Nanobody design against a Zooshikella carbon storage regulator

The target is a carbon storage regulator from Zooshikella, and the sequence used here may represent just one domain of the protein. The site is made mostly of strands with adjoining loops, where hydrophobic side chains lie among arginines and lysines. All structures and binding outcomes described here are computed, not measured.

Target sequence: MLILGRQVGQSLRVGDFRLILRGRNPKDAEITLVYGHRVRIMTVAYTLAFKLGKSITITPYSHRGNEFINERAMNQVNFHIRAPRDVPVIRDEVEAVRSQQST

Starting nanobody (VHH): QVQLQESGGGLVQPGGSLRLSCAASGLDFAVYDVSWYRQAPGKERELVATTLSSGSSTQYADSVKGRFTISRDNAKNTVSLQMNSLKPEDTAVYYCNLKGWPPDDGDDYWGQGTQVTVSS

Residues are numbered sequentially along each chain, with no antibody numbering scheme. In the starting model, the binder's CDR1 rests Asp28 against target Leu48 and Val31 against target Met42 and Phe50, while its Asp33 forms a salt bridge with target Arg40. In CDR3, Trp101 and Pro102 cover the target surface around Phe17 and Tyr35, and Asp104 and Asp107 pair with target Arg38 and Lys51, respectively. Every substitution is in the binder, and each candidate is compared with the parent sequence, the best design up to that point.

Asp33Asn, in CDR1, makes the modelled interaction weaker and is dropped. Asparagine keeps the shape of aspartate but lacks the charge that pairs with target Arg40. The candidate has no reliable pose, so it is only an inference that this parent depends on the salt bridge.

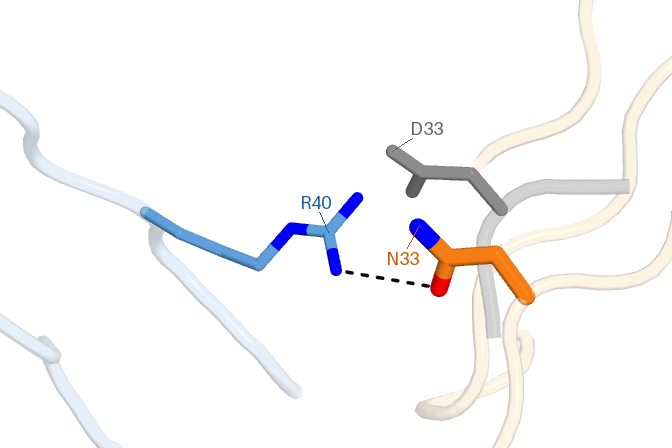
Asp33Asn beside target Arg40, with the old side chain in gray, the new one in orange and target residues in blue. The close-ups each come from a single predicted structure, whose polar contacts are dashed; the discussion ignores those that don't recur across predictions.

Val31Tyr with Gly106Trp scores below the parent sequence. Val31 lies against target Met42 and Phe50, and Gly106 in CDR3 only grazes target Gly53 and Lys54. Both substitutions add bulk, but the complex is too uncertain to show whether either causes crowding. Neither is kept.

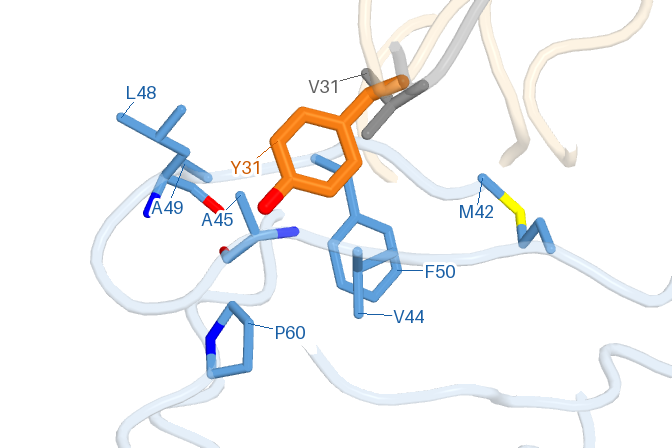
Val31Tyr, laid onto the parent's pose, near target Met42, Leu48 and Phe50.

The calculation disfavors Ser53Glu with Trp101Arg, and the parent sequence stays. Ser53 in CDR2 brushes target Arg40, Ile41 and Met42, whereas Trp101 makes broad contact with target Phe17, Leu33, Tyr35 and the stretch from Arg38 to Arg40. A positive charge beside those arginines is a plausible problem, though no dependable pose emerges and the effect of the glutamate cannot be separated out.

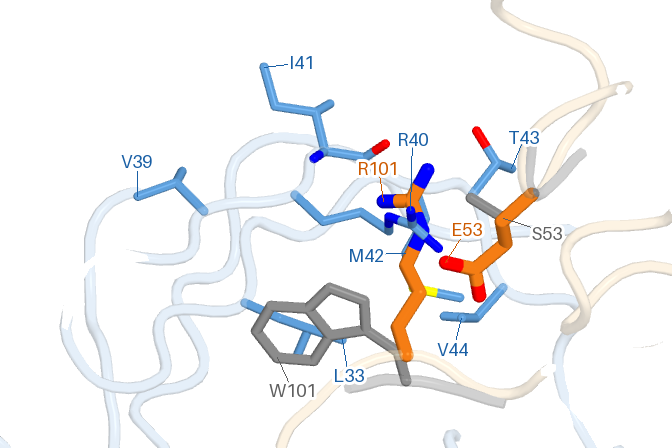
Trp101Arg and Ser53Glu, laid onto the parent's pose, with target Leu33 and Val39 through Val44.

Asp28Asn with Pro103Gly is inferior by the score and is discarded. Asp28 sits against target Leu48, and Pro103 in CDR3 has only a glancing contact with target Arg38. The pair removes a charge from one loop and a backbone restraint from another. Either could matter, and the model cannot place this candidate with confidence.

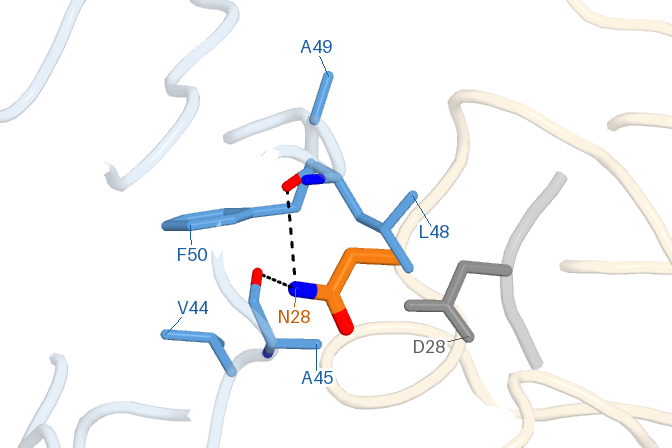
Asp28Asn near target Ala45, Leu48 and Ala49.

Trp101Leu is predicted to destabilize the complex and is not retained. Leucine is still hydrophobic, but it is smaller than tryptophan and lacks its flat face. It probably cannot cover the same span of target Phe17, Leu33, Tyr35 and Arg40, although its placement is unresolved.

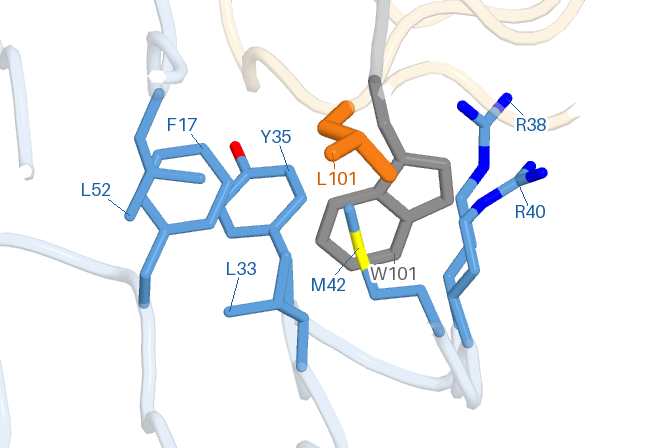
Trp101Leu with target Phe17, Leu33, Tyr35 and Arg40.

Ser54Thr, in CDR2, leaves the modelled interaction essentially unchanged. The serine has no consistent target contact, and the threonine just reaches target Arg40. Elsewhere, binder Asp105 gains a hydrogen bond to target Tyr35 and Asp107 settles against target Lys54, while Pro102 loses its packing with target Arg38. Position 54 appears peripheral, and the serine stays.

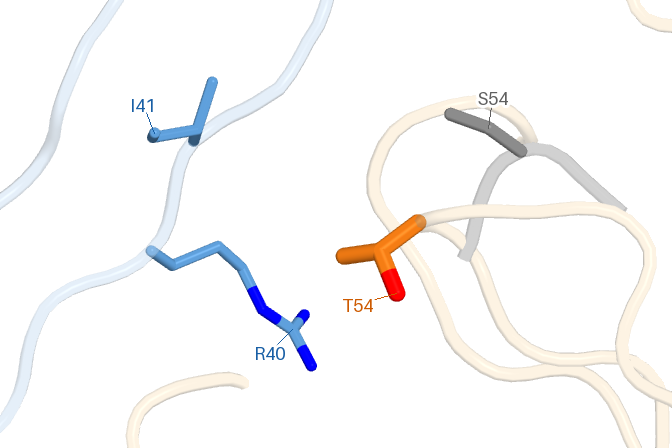
Ser54Thr near target Arg40 and Ile41, with the old binder laid onto the new pose.

Val31Phe with Asp105Ser scores above the parent sequence and replaces it. Phe31 keeps the valine's contacts with target Met42 and Phe50, extends to Leu33, and forms a backbone hydrogen bond to Arg40. Ser105, in CDR3, loses the aspartate's main-chain hydrogen bond with target Lys54 and makes only light contact. Binder Tyr32 also gains a hydrogen bond to the backbone of target Lys51, and Asp107 gains packing and a salt bridge with target Lys54. Fuller coverage of the hydrophobic patch is a reasonable explanation, but neither substitution is tested alone.

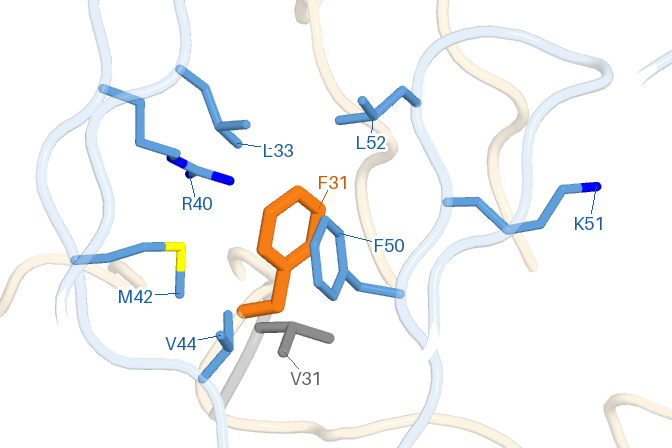
Val31Phe among target Leu33, Arg40, Met42, Phe50 and Leu52.

With Trp101Tyr, the modelled interaction gets much weaker, so tryptophan remains. In the parent, Trp101 spreads across target Phe17, Leu33, Tyr35 and Arg40, and its main chain bonds to that of target Gly53. The tyrosine candidate yields no trustworthy pose. An aromatic ring alone seems insufficient, perhaps because the size and shape of the indole are what fit here.

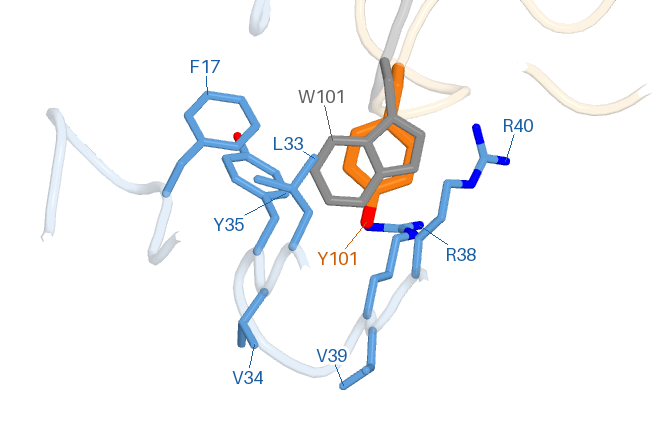
Trp101Tyr with target Phe17, Leu33, Tyr35 and Arg40.

Gly26Glu with Tyr32Leu, both in CDR1, is disfavored by the calculation and set aside. Where Gly26 only skims target Ala49, Glu26 makes a main-chain hydrogen bond with it, and binder Leu27 packs there too. Leu32, however, loses the tyrosine's hydrogen bond to the backbone of target Lys51 and finds no lasting contact. The salt bridges from binder Asp33 to target Arg40 and from Asp107 to target Lys54 also disappear. The losses apparently outweigh the gains, though they cannot be assigned to one substitution.

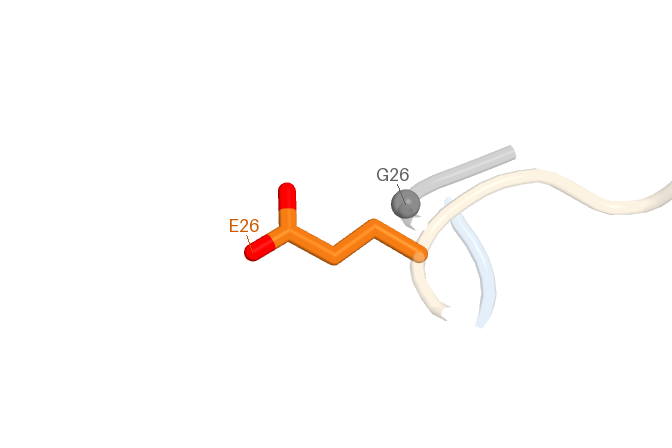
Gly26Glu, with no target residue close enough to be drawn.

Phe31His scores far below the parent sequence and is rejected. Histidine offers a smaller, more polar ring to the nonpolar surface of target Leu33, Met42 and Phe50. That mismatch is a likely cause, but the predicted arrangement is too uncertain to confirm it.

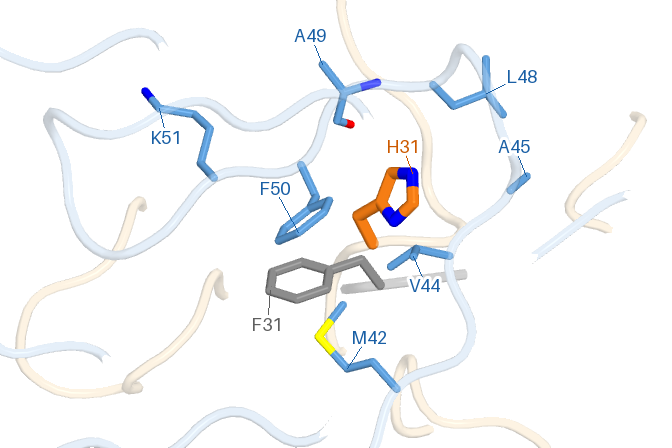
Phe31His near target Met42, Val44 and Phe50.

Asp28Glu weakens the modelled interaction, and aspartate is kept. In this parent, Asp28 hydrogen-bonds to the backbone of target Ala45, packs against Leu48 and pairs its main chain with Ala49. Glu28 retains only faint contact with Leu48 and Ala49. Binder Tyr32 also loses its bond to target Lys51, and Asp107 its hold on target Lys54. Since the charge is the same, the extra methylene probably spoils a close geometric fit.

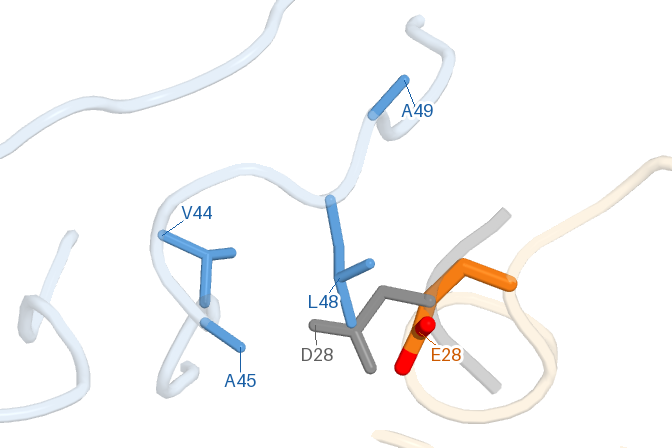
Asp28Glu beside target Val44, Ala45, Leu48 and Ala49.

Gly106Ile is predicted to destabilize the complex greatly and goes no further. The glycine scarcely meets target Gly53, so its contacts do not explain the result, and the candidate has no credible pose. CDR3 may need the small size or backbone freedom of glycine here, which would also fit the earlier candidate containing Trp106.

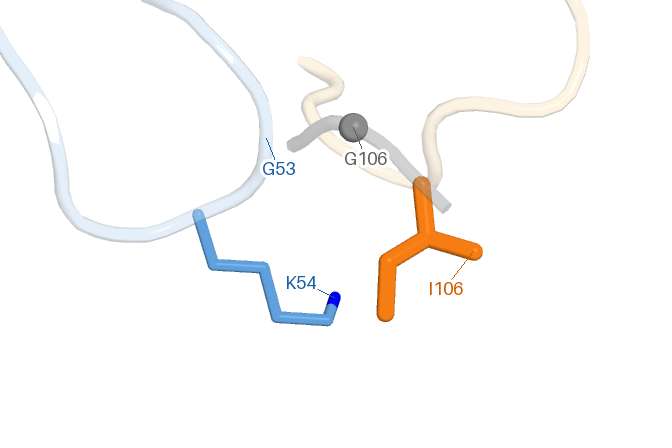
Gly106Ile, laid onto the parent's pose, beside target Gly53 and Lys54.

Tyr32Asp with Ser53Trp is markedly inferior by the score, leaving the parent sequence in place. Tyr32 bonds to the backbone of target Lys51, and Ser53 now hydrogen-bonds to target Arg40. Aspartate may be too short for the former role and tryptophan too bulky for the latter. With both changed and no settled pose, the cause stays open.

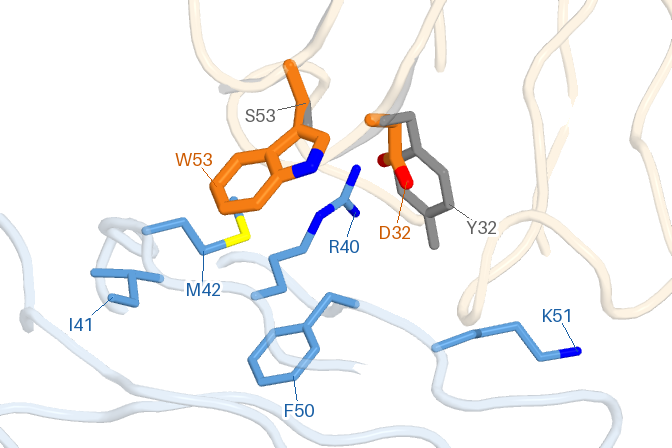
Ser53Trp and Tyr32Asp, laid onto the parent's pose, with target Arg40, Met42, Phe50 and Lys51.

The calculation strongly disfavors Trp101Ile, which is dropped. No convincing model of the complex results. Like leucine, isoleucine presumably covers too little of the surface around target Phe17, Leu33 and Tyr35, suggesting again that hydrophobicity cannot replace the indole's shape.

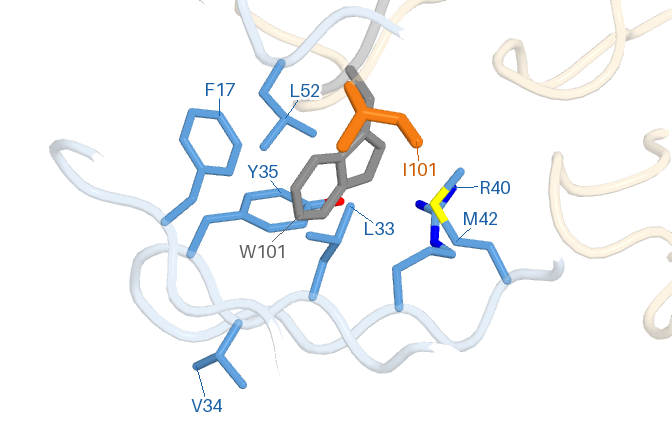
Trp101Ile with target Phe17, Leu33, Tyr35 and Leu52.

Phe31Tyr with Pro102Leu makes the modelled interaction far weaker, and both are discarded. Tyrosine brings a hydroxyl to the hydrophobic patch at target Leu33, Met42 and Phe50. Leucine removes the rigid proline that lies against target Phe17 and Tyr35. The pose is indeterminate, and although both candidates containing Tyr31 score below their parents, each carries another substitution that could be responsible.

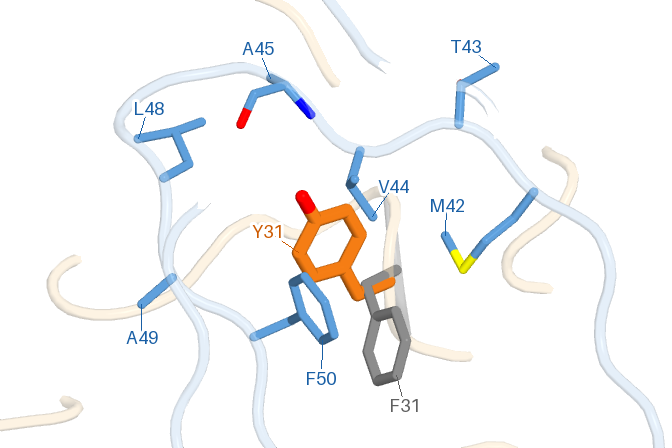
Phe31Tyr, laid onto the parent's pose, near target Met42, Val44 and Phe50.

Asp107Val, in CDR3, is predicted to stabilize the complex substantially and becomes the parent sequence. Valine gives up the salt bridges with target Lys51 and Lys54 but still packs against Lys54. Binder Gly26 gains a main-chain hydrogen bond with target Ala49, and framework Asn77 meets target Leu48, while the bridge from Asp33 to target Arg40 and the packing of Trp101 with target Arg38 are lost. Exposed salt bridges often contribute little because they compete with water. A compact, beta-branched residue may better suit the lysine's aliphatic stem or the loop's conformation, though the contacts alone do not explain so large a gain.

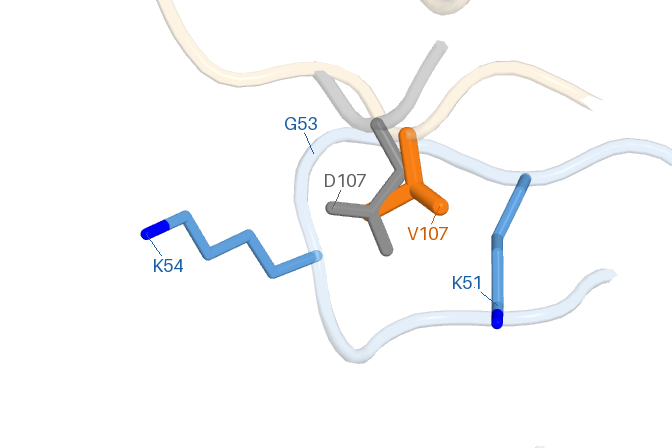
Asp107Val beside target Lys51, Gly53 and Lys54.

Val107Leu is far inferior by the score, so valine stays. The contact with target Lys54 cannot be followed because the candidate's placement is unreliable. Leucine is longer and branches farther from the backbone, which suggests that the advantage of valine involves its shape as well as its nonpolar character.

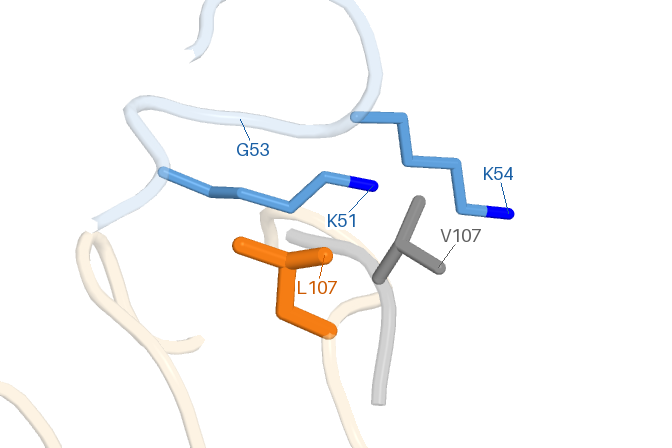
Val107Leu beside target Lys51, Gly53 and Lys54.

Ala30Gly, in CDR1, is favored by the calculation and is carried forward. Both residues make only marginal contact with target Met42, so the contacts offer no explanation. Glycine may let the loop adopt a more comfortable conformation next to Phe31.

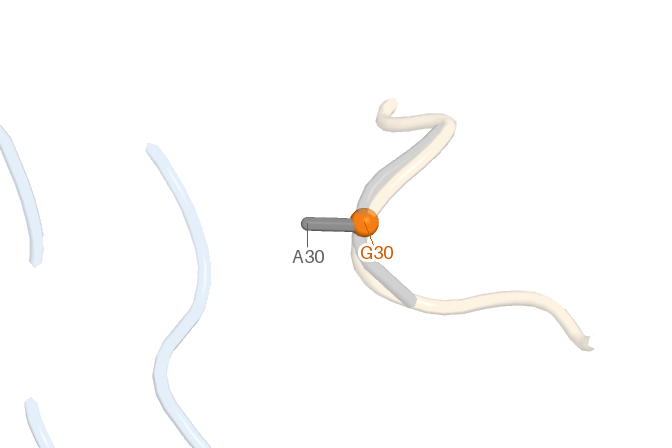
Ala30Gly, with no target residue near enough to be drawn.

The best design overall carries Ala30Gly, Val31Phe, Asp105Ser and Asp107Val. It scores far above the starting nanobody, and its interface is predicted with confidence.

Final sequence: QVQLQESGGGLVQPGGSLRLSCAASGLDFGFYDVSWYRQAPGKERELVATTLSSGSSTQYADSVKGRFTISRDNAKNTVSLQMNSLKPEDTAVYYCNLKGWPPDSGVDYWGQGTQVTVSS

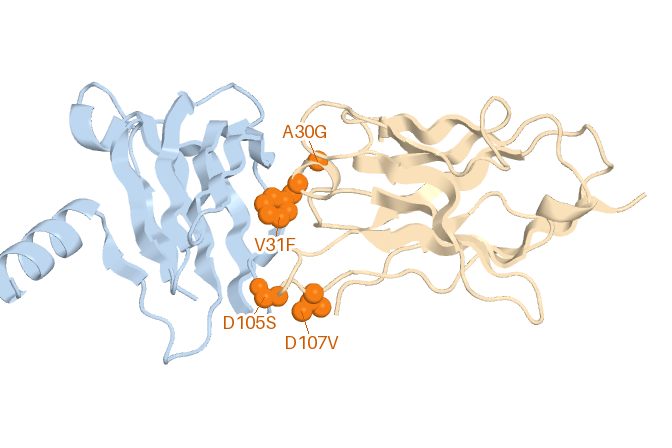
The whole final complex, with the target in pale blue, the binder in pale orange and side chains that differ from the start as orange spheres.

The predictions favor a binder anchored by large aromatic side chains. Trp101 covers target Phe17, Leu33, Tyr35, Arg40 and Leu52, with Pro102 alongside, and Phe31 covers target Leu33, Arg40, Met42, Phe50 and Leu52. Hydrogen bonds to the target's backbone surround these anchors: Gly26 and Asp28 to Ala49, Asp28 to Ala45, Tyr32 to Lys51, and Trp101 to Gly53. Binder Ser53 adds a hydrogen bond to target Arg40, and Asn77 packs against target Leu48.

Around this core, the calculations prefer a short aspartate at binder position 28, glycine at 30 and 106, and a compact valine at 107. They argue against smaller replacements for Trp101, a polar ring such as histidine at 31, a longer side chain at 28 or 107, and added bulk at 106. Asp33 is also favored over asparagine in the starting design, even though its salt bridge is later lost. For all the target's arginines and lysines, the best modelled interface relies on close packing and hydrogen bonds and retains none of the original salt bridges.